The target is a MoaD/ThiS family protein from a Candidatus Bathyarchaeota archaeon, possibly a single domain of it: MVMKVKIKYGGLFSELTKKEGEELILDGESLNVSQLIAKLFNTYIDLAKFFENSPTKIFEYSMIFVNNKIVNPNEMSSTRLSGDDLVMFMPVVTGG

The starting design is a 65-residue minibinder: DEAEAIAALLLAAFEAGDDEHLRAVLRKIARIVEQSEDFDAEPFFELFEEVMERVREALRRRRRQ

In silico complex, binder last:
């Protein structure tokens, strides 16, 4: 079964990915938020460089939502994504 | 309004120049969001984008002065 998730990139995330958002098609097994972040680091070198390949640094400077629920750093590995989920990255850093 | 209040907190954290203030502001926002029933994240995303634009503009003005 093909799982598809939607992503919206706030501020700095939009700058580093050069996208306002995207849809990612995932394997038939669900991913958690930590695995999603790892995929994004592998796709976007500027994003990985800024956050030093550290999902923890994203949470230090950003809020992450899955649908209407904020994801806390201690929940990134236990927060599973489902089809049609919306993941939003809301950074507080301005870049540069 | 909420955008103005959040922007003021973030601007103060940036002026302090240390990561602990910024992280404290983030934790405060997260607690407010977690305590809110029927939270609607997409309008909040748009609000937060406005907040960050106000913060960026304020920082640019300070650097020019």
């Amino acid at each position: 079964m093909v799982m598809k998730v939607k992503i919206k990139y706030g501020g700095l995330f939009s700058e580093l990915t050069k996208k306002e958002g995207e849809e990612l098609i995932l394997d038939g097994e669900s991913l958690n938020v930590s695995q999603l972040i790892a995929k994004l680091f592998n796709t976007y070198i500027d994003l990985a460089k800024f956050f030093e390949n550290s999902p923890t640094k994203i949470f230090e400077y950003s809020m992450i939502f899955v649908n209407n629920k904020i994801v806390n750093p201690n929940e990134m590995s236990s927060t599973r994504l489902s089809g049609d989920d919306l993941v939003m990255f809301m950074p507080v850093v301005t870049g540069g | 309004d909420e955008a103005e209040a959040i922007a003021a907190l973030l601007l103060a954290a940036f002026e302090a120049g240390d990561d602990e203030h910024l992280r404290a502001v983030l934790r405060k926002i997260a607690r407010i969001v977690e305590q809110s029933e029927d939270f609607d994240a997409e309008p909040f995303f748009e609000l937060f984008e406005e907040v960050m634009e106000r913060v960026r503009e304020a920082l640019r003005r300070r650097r020019r002065q």

The site centers on the target's strand residues Met63, Phe65, Met88 and Met90. Around them lie Lys8 to Gly11, Phe59 to Tyr61, the loop from Asn67 to Ile70, and the tail from Val92 to Thr94. The binder meets this surface mainly with its second and third helices and the loop between them.

All structures and binding changes here are computed, and none has been checked by experiment. Each design is made from, and compared with, the best one so far, called the template. Mutations are always in the binder.

What happens on changing glutamate 34 to methionine?

Result: Predicted binding is about the same, so the template stays. In helix 2, Glu34 rests against the target's Ile70 and hydrogen-bonds to its Asn72. Methionine keeps only the Ile70 contact. A greasier side chain may roughly make up for the lost bond.

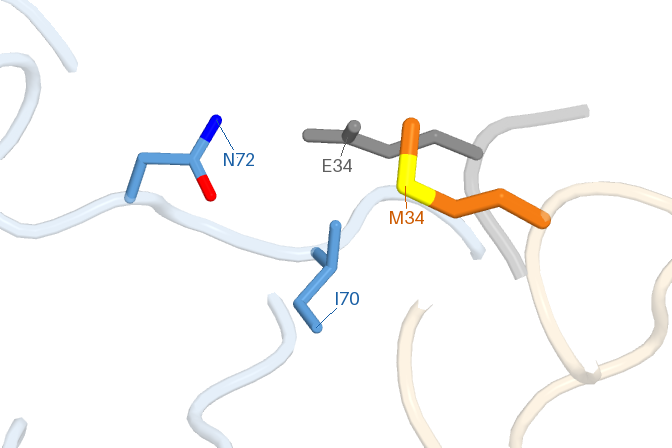
Glutamate 34 to methionine near target Ile70 and Asn72, with the old side chain gray, the new one orange and target residues blue. These views use one predicted model apiece and draw its polar contacts as dashes; the description keeps to bonds found in a majority of the models.

How does a design fare with leucine 10 to lysine, phenylalanine 44 to methionine and glutamate 49 to asparagine?

Result: The predicted effect is strongly negative, and no reliable complex emerges. In the template, Leu10 touches target Val92, Phe44 covers target Met63, Phe65 and Met90, and Glu49 hydrogen-bonds to the backbone of target Gly11. Adding a charge, removing a ring or shortening a polar side chain could each be responsible.

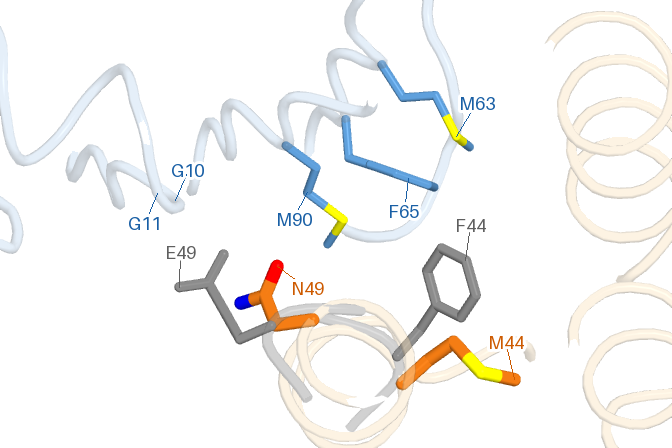
Glutamate 49 to asparagine and phenylalanine 44 to methionine, with target Gly10, Gly11, Met63, Phe65 and Met90.

What if glutamate 34 to methionine is combined with glutamate 46 to aspartate and phenylalanine 48 to valine?

Result: The calculation favors this design, which becomes the template. Met34 now lies against the target's Phe65, Lys69 and Ile70. In helix 3, Asp46 grazes target Lys8, where glutamate had no steady partner. Val48 keeps target Met90 but gives up the ring's contacts with Met63, Pro91 and Val92. The binder's Asp19 also moves from target Tyr61 to Thr94. The smaller residue may let the helices settle differently, though this design alone cannot assign the credit.

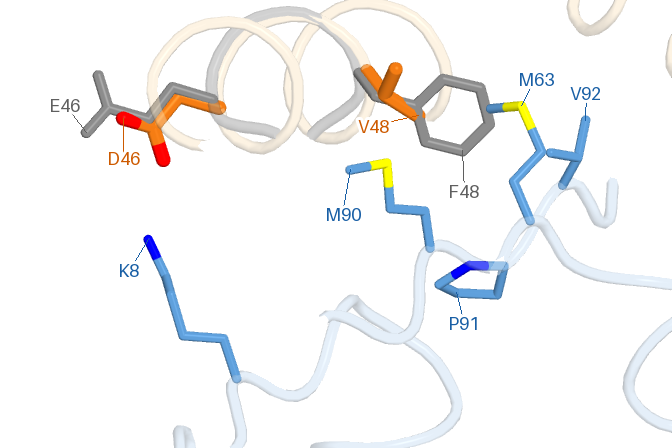
Phenylalanine 48 to valine and glutamate 46 to aspartate, with target Lys8, Met63, Met90, Pro91 and Val92.

What is the effect of phenylalanine 39 to tyrosine?

Result: This mutation is predicted to weaken binding greatly. From the binder's loop, Phe39 contacts the target's Phe65 and Asn68, whereas tyrosine keeps only Asn68. The binder's Arg27 also loses its hydrogen bonds to the target backbone. The added hydroxyl probably fits poorly beside the nonpolar Phe65 ring.

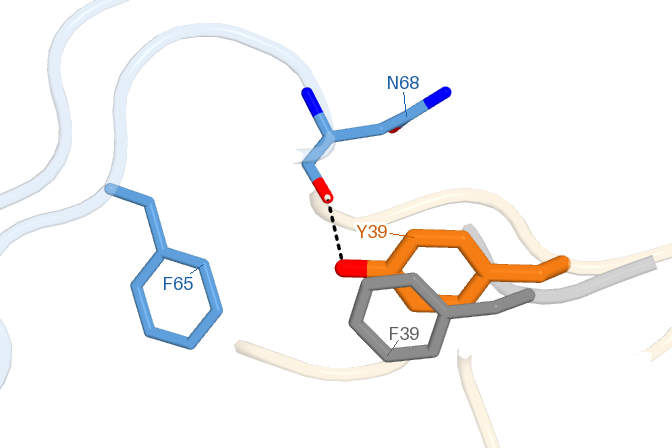
Phenylalanine 39 to tyrosine, with target Phe65 and Asn68.

What follows from phenylalanine 39 to alanine, glutamate 42 to aspartate and phenylalanine 45 to leucine?

Result: The calculation strongly disfavors the set and cannot place the binder with confidence. The template's Phe45, in helix 3, spans the target's Lys8, Tyr9, Gly10, Met88 and Met90, while Glu42 forms a salt bridge with that Lys8. Shrinking both rings and the acid plausibly leaves gaps, but their separate effects are unknown.

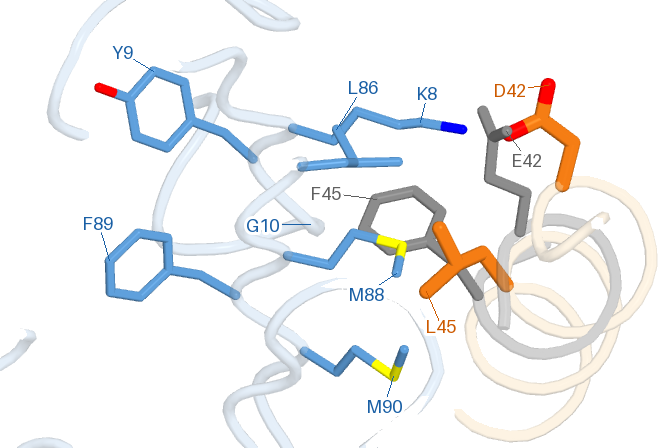
Phenylalanine 45 to leucine and glutamate 42 to aspartate, overlaid on the template's pose near target Lys8, Leu86, Met88 and Met90.

How does valine 33 to tyrosine compare with the template?

Result: The predicted effect is positive, and Tyr33 is carried forward. Neither the template's valine nor the tyrosine makes steady contact with the target from this helix 2 position, so the contacts do not explain the gain.

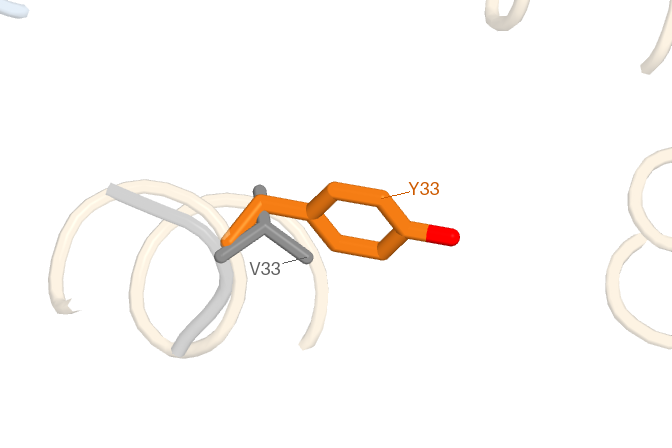
Valine 33 to tyrosine, with no target residue close enough to draw.

What does glutamate 37 to proline do?

Result: Predicted binding hardly changes, and the mutation is not kept. Neither residue has a steady target partner. Proline restricts the backbone, which this loop position appears to tolerate.

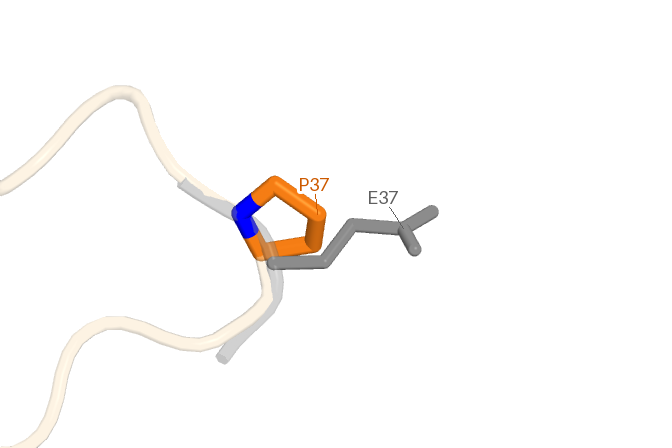
Glutamate 37 to proline, with no target residue near enough to show.

What happens with arginine 27 to phenylalanine and methionine 34 to glutamine?

Result: The pair is predicted to weaken binding. Arg27, in helix 2, hydrogen-bonds to the backbone of the target's Phe59 and Glu60. Phenylalanine keeps the contact with target Met63 but has no side-chain donor for those bonds. Gln34 gains a hydrogen bond to the backbone of target Ile70 while losing Phe65. Either loss could account for the decline.

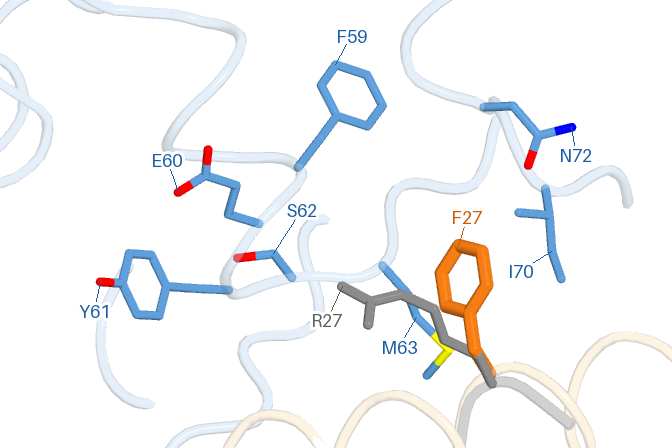
Arginine 27 to phenylalanine, with target Phe59, Glu60, Tyr61 and Met63.

How do aspartate 19 to glutamate, phenylalanine 39 to glutamine and phenylalanine 45 to tryptophan work together?

Result: The predicted effect is strongly negative, with no dependable binding arrangement. The mutations lengthen the acid that hydrogen-bonds to target Thr94, put a polar group where a ring met target Phe65, and enlarge the ring over target Met88 and Met90. No single cause can be identified.

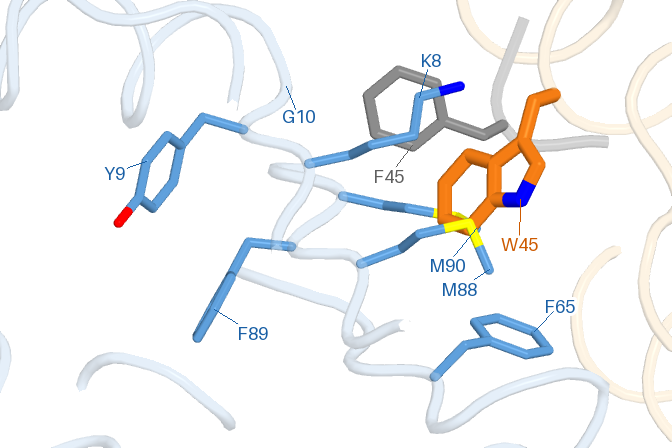
Phenylalanine 45 to tryptophan, overlaid on the template's pose near target Lys8, Phe65, Met88 and Met90.

What about phenylalanine 45 to aspartate, aspartate 46 to glycine and leucine 59 to glutamate?

Result: This design is heavily disfavored by the calculation, and its position on the target is uncertain. Aspartate at 45 would put a charge against the target's methionines, glycine tends to loosen a helix, and glutamate replaces a leucine resting on target Thr94. All three may contribute.

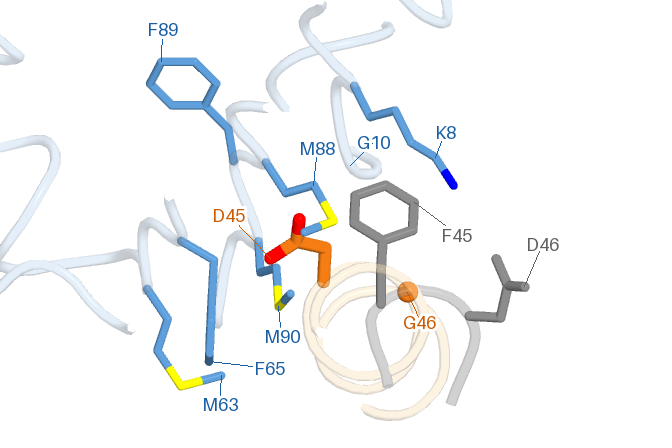
Phenylalanine 45 to aspartate and aspartate 46 to glycine, overlaid on the template's pose near target Lys8, Met88 and Met90.

What is the outcome of valine 48 to lysine?

Result: Binding is predicted to weaken sharply, and no convincing complex forms in the model. In the current template, Val48 sits against the target's Met63 and Met90. Burying a long, charged side chain on this nonpolar patch is the likely cost.

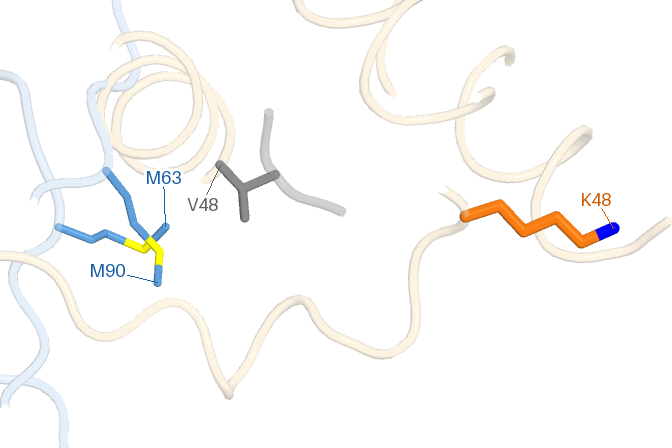
Valine 48 to lysine, overlaid on the template's pose beside target Met63 and Met90.

How does a design with aspartate 19 to glutamate and arginine 23 to glutamate fare?

Result: The calculation disfavors it. In helix 2, Glu19 loses the hydrogen bond that aspartate made to target Thr94. Arg23 bonded to the backbone of target Glu60 and lay against Tyr61 and Val92, whereas Glu23 only brushes that region. Glutamate cannot donate this bond and may be repelled by target Glu60, although the two mutations are not separated.

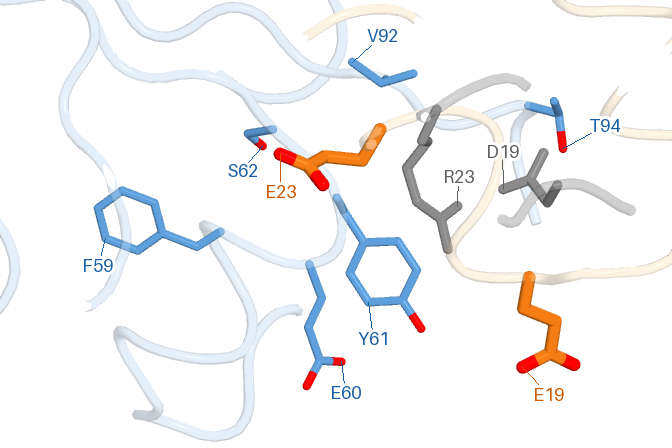
Arginine 23 to glutamate and aspartate 19 to glutamate, with target Glu60, Tyr61, Val92 and Thr94.

What comes of alanine 41 to methionine, phenylalanine 45 to tryptophan and valine 55 to lysine?

Result: The predicted effect is large and negative. Met41 keeps alanine's contacts with the target's Phe65, Asn68 and Met88, Trp45 trades target Tyr9 for Phe89, and position 55 still only skims target Thr94. However, the binder's Met34 and Phe39 both come away from target Phe65. Extra bulk on helix 3 may be prying its neighbors off the surface.

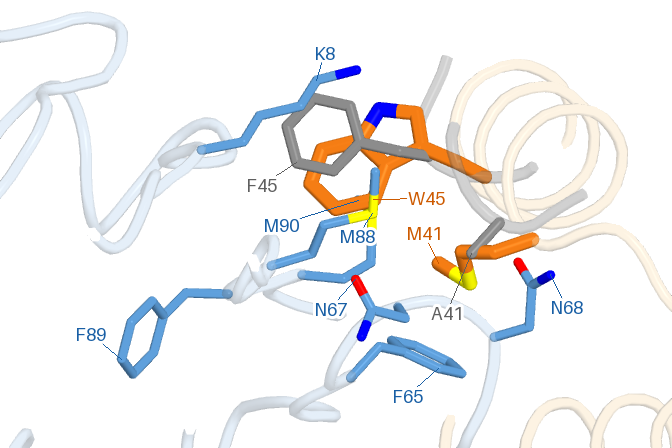
Phenylalanine 45 to tryptophan and alanine 41 to methionine, with target Lys8, Phe65, Asn68, Met88, Phe89 and Met90.

What happens with alanine 24 to arginine and alanine 58 to glutamate?

Result: These mutations are predicted to strengthen binding, and both enter the template. They lie in helices 2 and 3, without steady target contacts before or after. The contacts leave the gain unexplained, and either mutation might be its source.

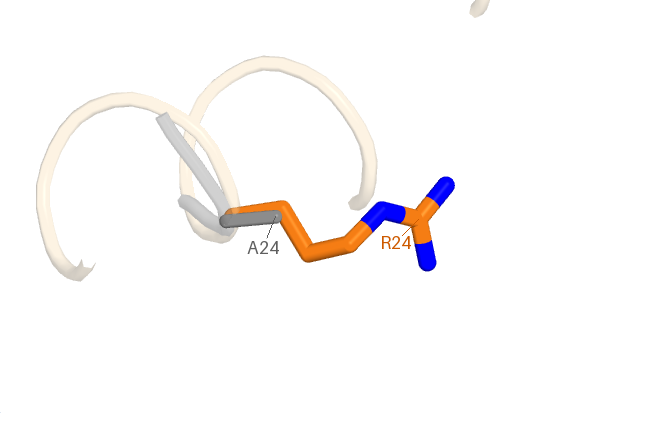
Alanine 24 to arginine, with no target residue within drawing range.

What is the effect of alanine 16 to glycine with methionine 52 to phenylalanine?

Result: The pair is strongly disfavored by the calculation. Position 16, in helix 1, has no steady target contact in either form. In helix 3, Phe52 keeps methionine's contact with target Val92 and adds Val93. Glycine may destabilize its helix, or the rigid ring may suit the target's tail poorly.

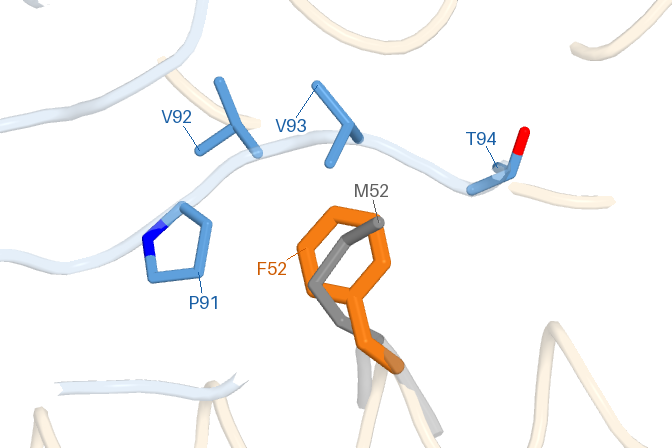
Methionine 52 to phenylalanine, with target Pro91, Val92, Val93 and Thr94.

And methionine 52 to phenylalanine by itself?

Result: The predicted effect is negative, though less so than with Gly16, which suggests that glycine added its own cost. Phe52 again reaches target Val92 and Val93, but the binder's Val48 loses target Met63 and Met90. The ring seems to gain contact at the edge at the expense of the center.

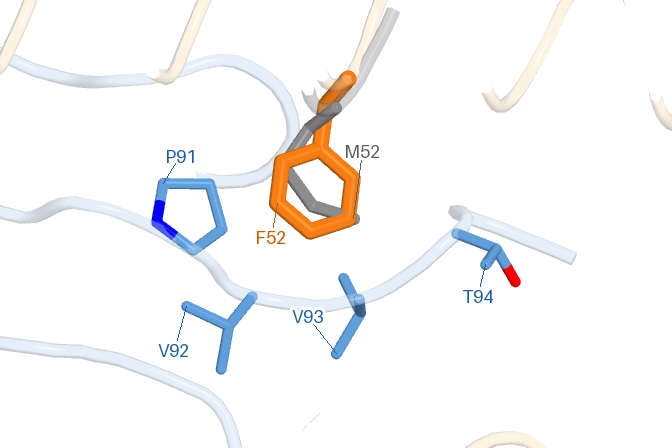
Methionine 52 to phenylalanine as a single mutation, beside target Pro91 to Thr94.

What if lysine 28 to arginine, valine 48 to phenylalanine and methionine 52 to phenylalanine are made together?

Result: Binding is predicted to be much weaker. Position 28 still has no steady target partner. Phe52 spreads over the target's Pro91, Val92 and Val93, while Phe48 keeps Met90 but loses Met63. Two rings a helical turn apart may crowd this part of the interface.

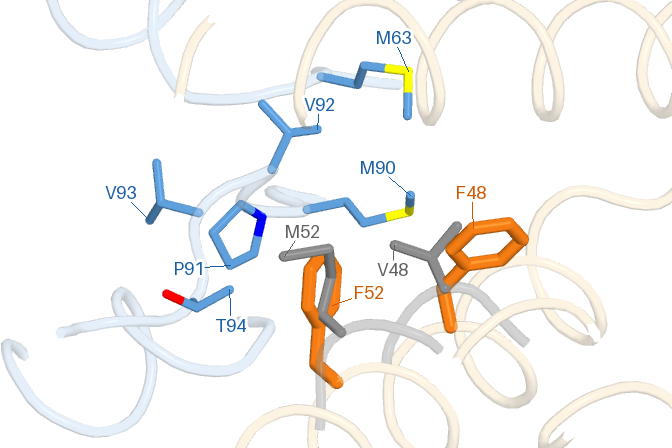
Methionine 52 to phenylalanine and valine 48 to phenylalanine, with target Met63 and Met90 to Thr94.

What does valine 48 to phenylalanine do alone?

Result: Restoring the starting residue is disfavored by the calculation. The ring keeps target Met63 and Met90 and adds Pro91 and Val92, yet the binder's Ala41 loses target Phe65. A compact side chain apparently seats helix 3 better, which suggests that Val48 contributed to the earlier gain from three mutations.

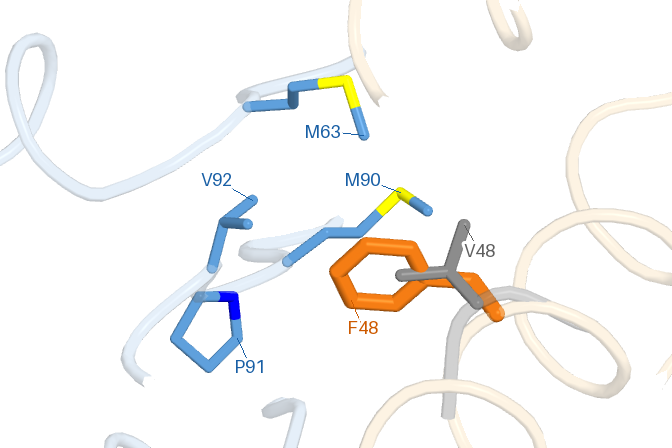
Valine 48 to phenylalanine, with target Met63, Met90, Pro91 and Val92.

How does arginine 23 to glutamate fare alongside phenylalanine 39 to tyrosine?

Result: The predicted effect is strongly negative, and the binder has no well-defined placement. The mutations remove a hydrogen-bond donor to the backbone of target Glu60 and add a hydroxyl near target Phe65. Tyr39 was already strongly disfavored alone, so the share due to Glu23 is unclear.

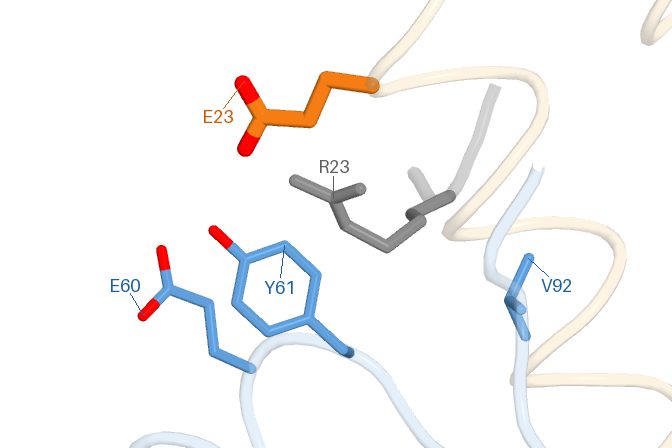
Arginine 23 to glutamate, overlaid on the template's pose near target Glu60, Tyr61 and Val92.

The best design overall is the template that gained Arg24 and Glu58, and it also carries Tyr33, Met34, Asp46 and Val48. The calculation favors it far above the starting design and models its interface with confidence.

Its sequence is: DEAEAIAALLLAAFEAGDDEHLRRVLRKIARIYMQSEDFDAEPFFDLVEEVMERVREELRRRRRQ

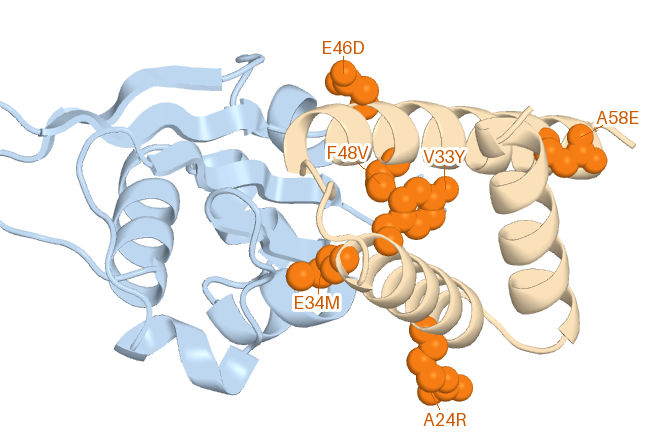
The final complex, with the target pale blue, the binder pale orange and side chains that differ from the start as orange spheres.

For this target, the predictions favor a closely fitted nonpolar center. The binder's Phe39, Ala41, Phe44, Phe45 and Val48 together cover the target's Met63, Phe65, Met88 and Met90, flanked by Met34 against target Ile70 and Met52 against target Val92. Single mutations support phenylalanine over tyrosine at 39, compact valine at 48 and flexible methionine at 52. The evidence for Ala41, Phe44 and Phe45 comes from combined mutations and is less direct.

Around the rim, the favored design uses polar side chains. Arg23 and Arg27 bond to the target backbone around Glu60, Asp19 to target Thr94, Glu42 to target Lys8, and Glu49 and Arg56 to the backbone of target Gly11 and Val93, respectively. Tyr33 and the Arg24 and Glu58 pair are favored without steady target contact.

The predictions argue against charge in the nonpolar center, against rings at 48 or 52 even when they reach more of the target, and, more tentatively, against replacing the arginines at 23 and 27 or putting glycine in a helix.